Shaping a nanobody interface against CutA

The target is the divalent-cation tolerance protein CutA from Acidobacteriota. The site is a surface of helices and nearby loops, where polar and charged side chains surround a few aliphatic ones. All effects on binding described here come from structure prediction, as do the structures themselves, and none was measured.

Target sequence: MTDAIMVITTVGSEQQAITIAEELIQQELVACVNILPTMRSIYRFKGKVFDDEENMLILKTTRDLFTDVSAVISQLHTYEVPEIVAFSVEHCKDEFLDWIRQNVRKTGR

Starting nanobody sequence: QVQLQESGGGLVQAGGSLRLSCAASGSGVSLNLVTWYRQAPGKQREWVATMLLDTPPSYASSVEGRFTLSRDNAKNTVYLQMNSLKPEDTAVYYCNLLFDGQKYWGQGTQVTVSS

Predicted complex (target, then binder):
């Protein structure tokens, strides 16, 4: 189990995705943000079914930064209950793992 | 409309100190997440320090131990105390506020550290 994590979050527009991605990079909280093309989301909320266009962001960072990443997303997110989910990276090629670590804050926390 | 006003920049000799201020104004504004960035000529903008609400600030390694971020909620103002300044700290310093789903930027304040 590495200290790397992949975090996903879903937003209501490409412009919001870009705003969040740029802020996370500028604060050195993530090494990379992938912004996926506009997708169709079908979901239940408060007893109703919705069919919306959304964008997914995939973030690559380290586990000690999740709280700070989550805070930035939450301040910029317009959703009442934003999707912010982390997945642990079990295996990662050494060079890519080093690249992630070198391109984010070092907190020691 | 939310507005940010930076102040406190100037010319200082190496080893000196400056205190930057970032005052936020506008209906209902609060200092939810305040970040200082800096940009030297010909370089990309660089993260300096961040404060989330009243929690302890985070600092870039290049400034940790020398810079201190604090706030005065009554004045809606964040301060960046910069001690032991070095020529490499020379840059335009920008205040950034994340509030109510939006990013707000100040105009920047010039800090010049002479050797």
């Amino acid at each position: 189990m590495t200290d790397a994590i992949m975090v996903i979050t879903t937003v209501g527009s490409e412009q919001q995705a870009i705003t969040i991605a740029e802020e996370l990079i500028q604060q050195e909280l993530v090494a990379c943000v992938n912004i996926l093309p506009t997708m169709r989301s079908i979901y239940r909320f408060k007893g109703k079914v919705f069919d919306d266009e959304e964008n997914m962001l995939i973030l690559k960072t380290t586990r000690d930064l999740f709280t700070d990443v989550s805070a930035v997303i939450s301040q910029l997110h317009t959703y009442e209950v934003p999707e912010i989910v982390a997945f642990s990276v079990e295996h990662c090629k050494d060079e890519f793992l080093d690249w992630i670590r070198q391109n984010v804050r070092k907190t020691g926390r | 409309q939310v507005q940010l006003q930076e102040s406190g920049g100037g010319l200082v000799q190496a080893g000196g100190s400056l205190r930057l201020s970032c005052a936020a104004s506008g209906s209902g504004v609060s200092l939810n997440l305040v970040t200082w960035y800096r940009q030297a000529p010909g370089k990309q903008r660089e993260w300096v320090a961040t404060m989330l609400l009243d929690t302890p600030p985070s600092y870039a390694s290049s400034v940790e131990g020398r810079f201190t971020l604090s706030r005065d909620n009554a004045k809606n103002t964040v301060y960046l105390q910069m001690n032991s300044l070095k020529p490499e700290d020379t840059a335009v310093y920008y205040c950034n506020l994340l509030f109510d789903g939006q990013k707000y930027w100040g105009q920047g304040t010039q800090v010049t550290v002479s050797s």

Numbering runs sequentially along each chain and follows no antibody scheme. Each step makes replacements in the parent, the best nanobody so far.

Step 1 combines T35→H in CDR1 with G101→N in CDR3. T35 lies against target Q27 and hydrogen-bonds to it, while G101 forms a backbone-to-backbone hydrogen bond with target Q75. Predicted affinity falls sharply, and the variant cannot be placed reliably on CutA. Both side chains grow, so crowding at either position is plausible.

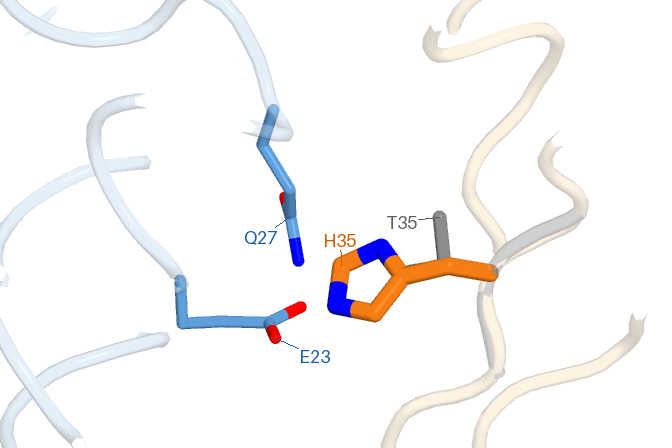
T35→H laid onto the parent's pose near target E23 and Q27, with the old side chain gray, the new one orange and target residues blue. In every panel, a dashed line is a polar contact in that particular model; a bond that most other predictions lack is treated as absent in the text.

Step 2 pairs P57→Y in CDR2 with K103→R in CDR3. P57 has no lasting contact, whereas K103 rests against target T19 and E23 and forms a salt bridge with the latter. The pair is predicted to impair binding severely, and no dependable complex emerges. Arginine keeps the charge, so its shape or the loss of proline's rigidity may be responsible.

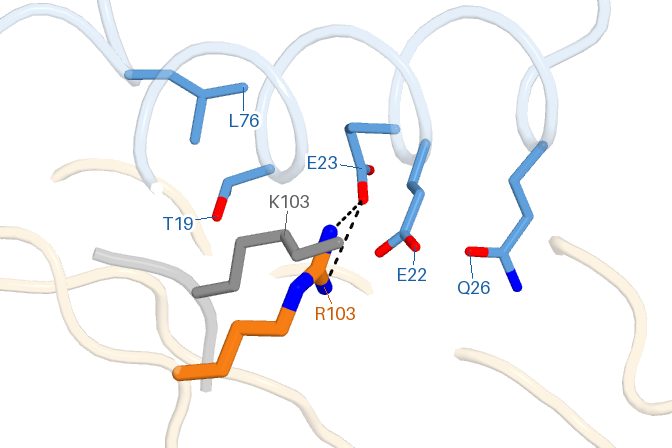
K103→R beside target T19, E22, E23, Q26 and L76.

Step 3 tries T35→Y, N96→L and G101→F. T35 and G101 bond to target Q27 and Q75, respectively, and N96 in CDR3 grazes target E23. The result is a large predicted loss, with no clear binding arrangement. Aromatic rings may not fit where small residues sat, although the three effects cannot be separated.

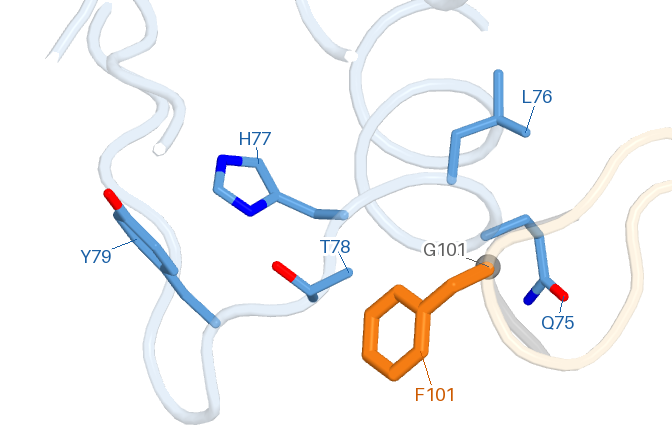
G101→F laid onto the parent's pose, along target Q75 through Y79.

Step 4 makes N32→S in CDR1 and K103→I. N32 touches and hydrogen-bonds to target Q75, and K103 pairs with target E23. This variant is expected to be a weaker binder. Its placement is uncertain, so contacts cannot show which replacement is costly.

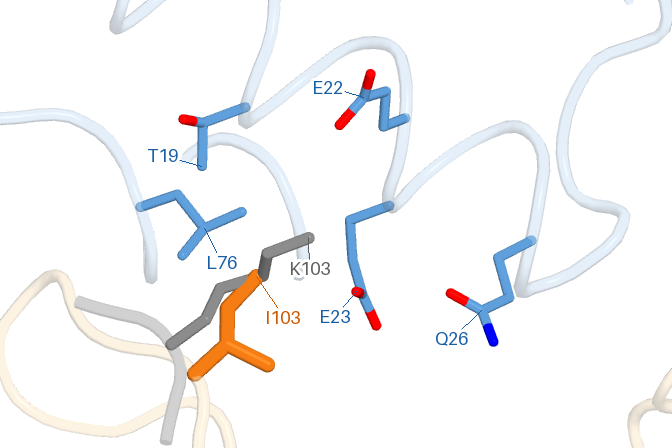
K103→I beside target T19, E22, E23, Q26 and L76.

Step 5 introduces L33→Y in CDR1 with L98→S and D100→N in CDR3. L33 sits against target A71, V72 and Q75, L98 meets target E23, Q75 and L76, and D100 brushes target Q75. The modelled interaction gets much weaker, leaving no trustworthy pose. The leucines cover a largely nonpolar patch, for which tyrosine may be too bulky and serine too small and polar.

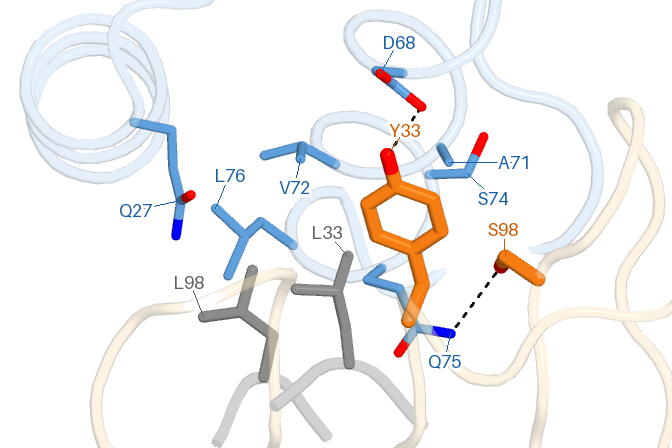
L33→Y and L98→S, with target residues including A71, V72, Q75 and L76.

Step 6 tests T35→I, S58→A and D100→P. T35 bonds to target Q27, while S58 in CDR2 and D100 just reach target R105 and Q75, respectively. Predicted affinity drops steeply, and the complex is poorly defined. Isoleucine lacks threonine's hydroxyl, and proline restricts the backbone next to binder G101. Either could matter.

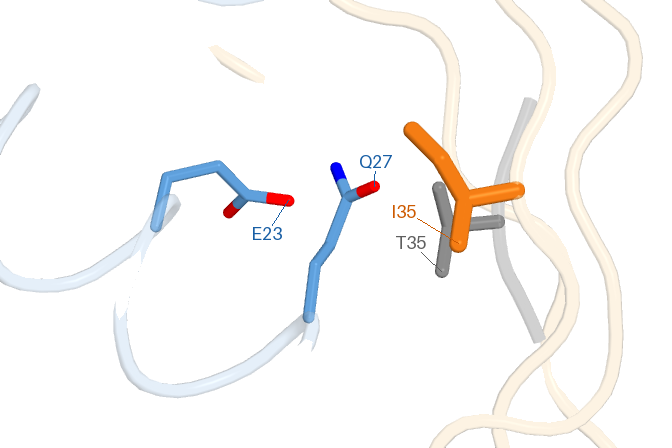
T35→I beside target E23 and Q27.

Step 7, still from the starting design, combines T55→L in CDR2 with D100→N. T55 has no regular partner, and D100 skims target Q75. The pair is predicted to improve binding and becomes the parent. L55 now lies against target R109, while N100 remains marginal. Binder R45 gains a hydrogen bond to target Q26, binder L52 reaches target D68, and the backbone of binder P56 bonds to target R109. Binder N32 loses its bond and packing with target Q75. Leucine may steady CDR2 against the arginine's aliphatic stem, but neither replacement is tested alone.

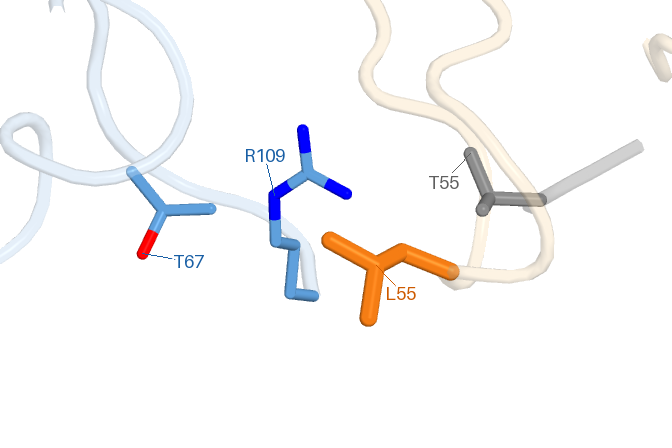
T55→L beside target T67 and R109.

Step 8 makes only K103→V. In this parent, the lysine contacts target T19, E23 and L76 and retains its salt bridge. Predicted affinity rises, and the replacement is carried forward. V103 keeps just the contact with target L76, so the salt bridge is dispensable here. A compact nonpolar group may suit that leucine better than a long, flexible lysine. The similar isoleucine in step 4 came with another replacement and a different parent, so the two are not directly comparable.

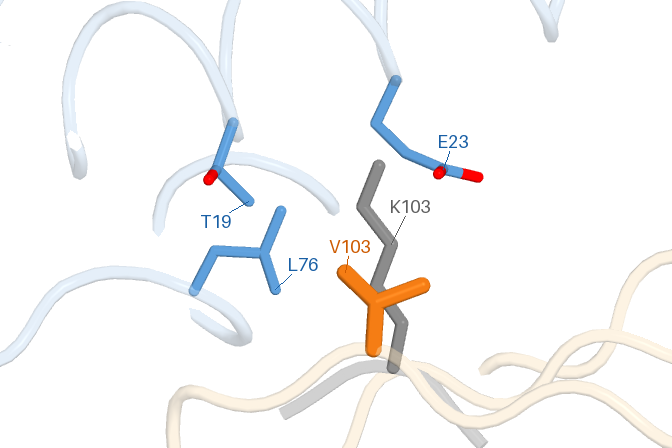
K103→V beside target T19, E23 and L76.

Step 9 applies Q102→N to a CDR3 residue in light contact with target Q75 and L76. Predicted binding is essentially unchanged, and the parent stays. The shorter amide is just as peripheral, which probably explains the indifference.

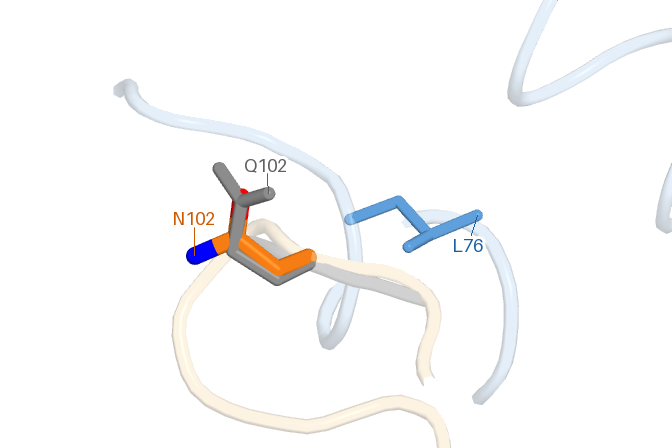
Q102→N near target L76.

Step 10 joins Q102→N to S30→T in CDR1 and F99→Q in CDR3. S30 has no persistent contact, F99 grazes target Q75, and Q102 grazes target Q75 and L76. The modelled interaction gets stronger, and all three enter the parent. Their own contacts stay as they were, but binder N100 gains a backbone-to-backbone hydrogen bond with target Q75, suggesting that CDR3 settles more favorably. Since Q102→N alone was neutral, the gain probably requires at least one of the others.

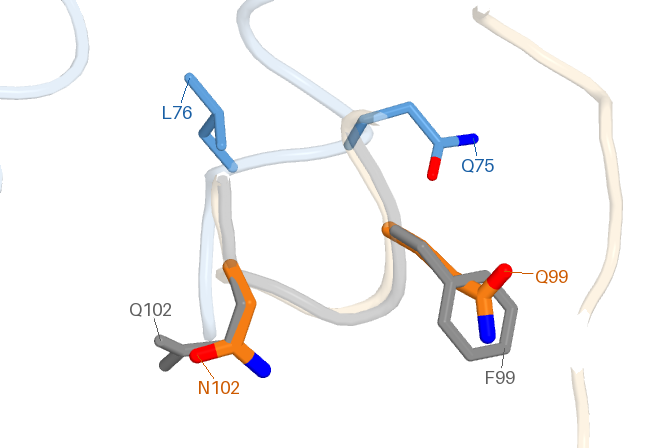
Q102→N and F99→Q near target Q75 and L76.

Step 11 tries S58→K, L98→W and N102→T. L98 nestles among target E23, V72, Q75 and L76. S58 has faint contacts with target D68, R105 and R109, as N102 does with target Q75 and L76. A large predicted loss follows, without a reliable pose. Tryptophan may overfill the leucine's space, or the target arginines may repel the lysine.

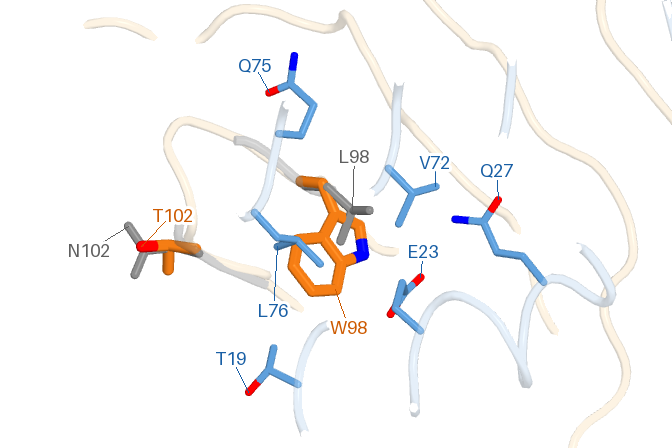
L98→W and N102→T laid onto the parent's pose, with target residues including E23, V72, Q75 and L76.

Step 12 pairs L33→I with N96→M. L33 covers target A71, V72 and Q75, and N96 hardly reaches target E23. The variant is expected to be a much weaker binder and has no settled orientation. Isoleucine branches closer to the backbone and may fit the helix poorly, though the longer methionine could also interfere.

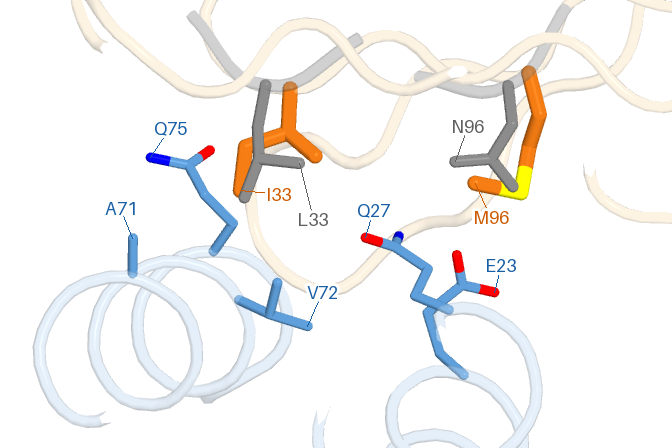
L33→I and N96→M beside target E23, Q27, A71, V72 and Q75.

Step 13 makes G101→D alone, where the binder's backbone bonds to that of target Q75. Predicted affinity falls greatly, and no credible complex is found. Glycine may allow a close approach or a loop conformation that a side chain obstructs.

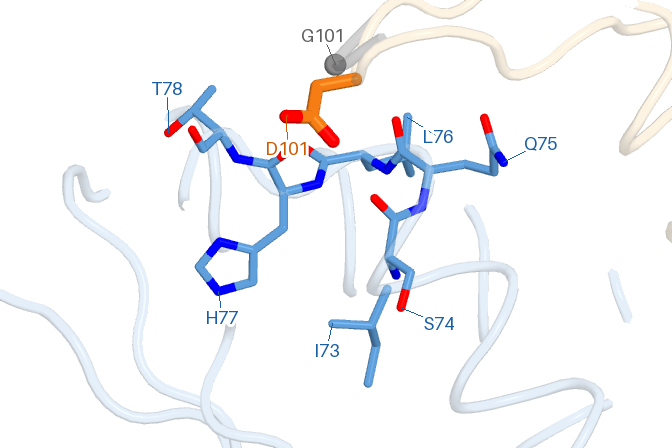
G101→D laid onto the parent's pose, along target I73 through T78.

Step 14 alters CDR2 with L52→I and L55→Q. L52 rests on target D68 and A71, and L55 on target R109. The modelled interaction gets weaker. I52 keeps both partners, but Q55 leaves the arginine and merely brushes target T67 and D68. Binder P56 loses its bond to target R109, and binder T35 and L98 lose packing with target Q27 and Q75, respectively. This points toward the polar replacement at 55 without isolating it.

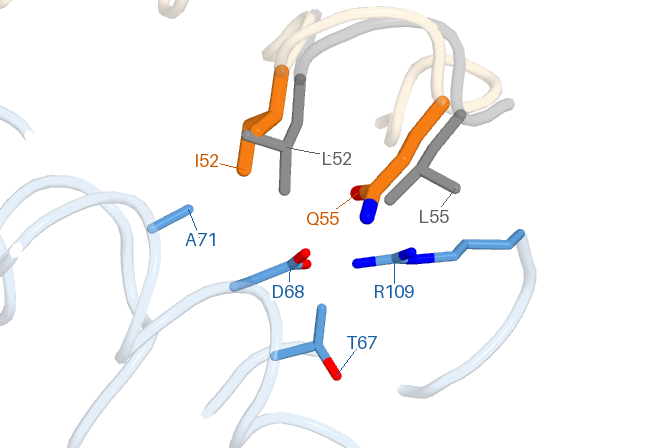
L52→I and L55→Q beside target T67, D68, A71 and R109.

Step 15 tests G101→N by itself, again at the backbone link to target Q75. It is predicted to impair binding severely. N101 keeps that link and adds contact with target T78, but neighboring binder N100 loses its own backbone bond to target Q75. Because both aspartate and neutral asparagine fare badly, loop geometry is a likelier cause than charge.

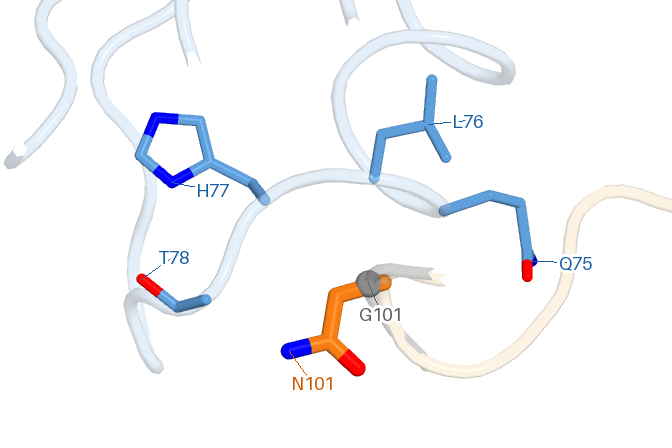
G101→N beside target Q75, L76, H77 and T78.

Step 16 combines T35→S with Q99→L. T35 both presses against and bonds to target Q27, while Q99 skirts target Q75. The predicted loss is large. S35 retains a hydroxyl yet scarcely meets target Q27, and L99 stays peripheral. Threonine's methyl group may supply packing and orient the hydroxyl, although an effect of L99 on CDR3 cannot be excluded.

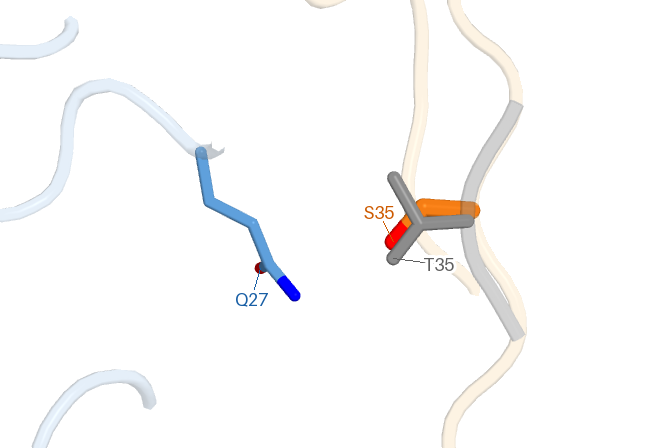
T35→S beside target Q27.

Step 17 introduces N32→M and P56→I. N32 now only grazes target Q75, and the backbone of P56 in CDR2 bonds to target R109. Predicted affinity falls far below the parent's, and the pose is unresolved. Proline may hold CDR2 in shape for that bond, but methionine may share responsibility.

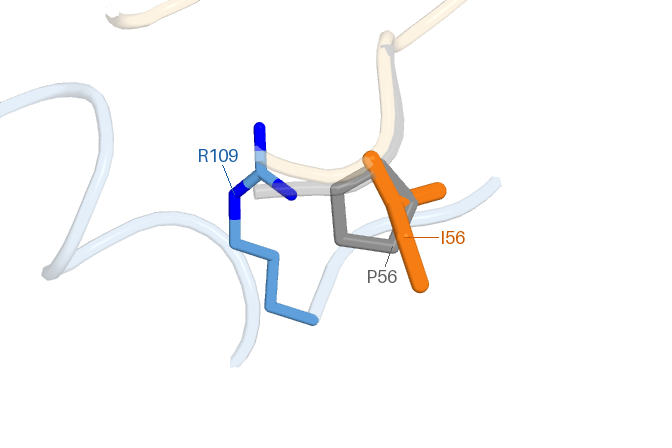
P56→I laid onto the parent's pose near target R109.

The best design is the one from step 10, carrying S30→T, T55→L, F99→Q, D100→N, Q102→N and K103→V. It is expected to be a much stronger binder than the starting nanobody, and its interface is predicted with confidence.

Final sequence: QVQLQESGGGLVQAGGSLRLSCAASGSGVTLNLVTWYRQAPGKQREWVATMLLDLPPSYASSVEGRFTLSRDNAKNTVYLQMNSLKPEDTAVYYCNLLQNGNVYWGQGTQVTVSS

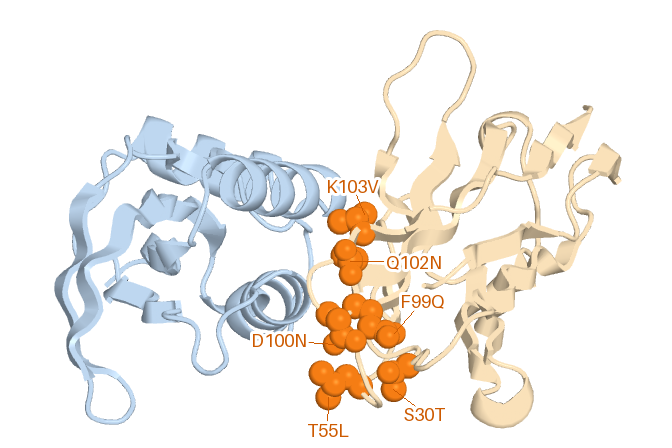
The final complex, with CutA pale blue, the nanobody pale orange and side chains that differ from the start as orange spheres.

The predictions favor medium-sized aliphatic side chains over target A71, V72, Q75 and L76, supplied by binder L33, L52 and L98, with the smaller V103 alongside. They also favor a CDR3 whose backbone bonds to target Q75 through binder N100 and G101, with glycine preferred at 101. In CDR2, a nonpolar L55 and the backbone of P56 engage target R109, while the small polar T50 bonds to target R105. Binder T35 provides both packing and a hydrogen bond at target Q27. The framework contributes through residues never varied here: Y37 bonds to target E23, R45 bonds to target Q26, and W47 lies over target Q27, E28 and R105.

The clearest thing to avoid in these predictions is a side chain at binder position 101. Replacing binder L33, T35, L55, L98 or the CDR2 prolines also looks unfavorable, although that evidence comes only from combined replacements. A close fit and preserved loop geometry appear to matter more than a salt bridge to target E23.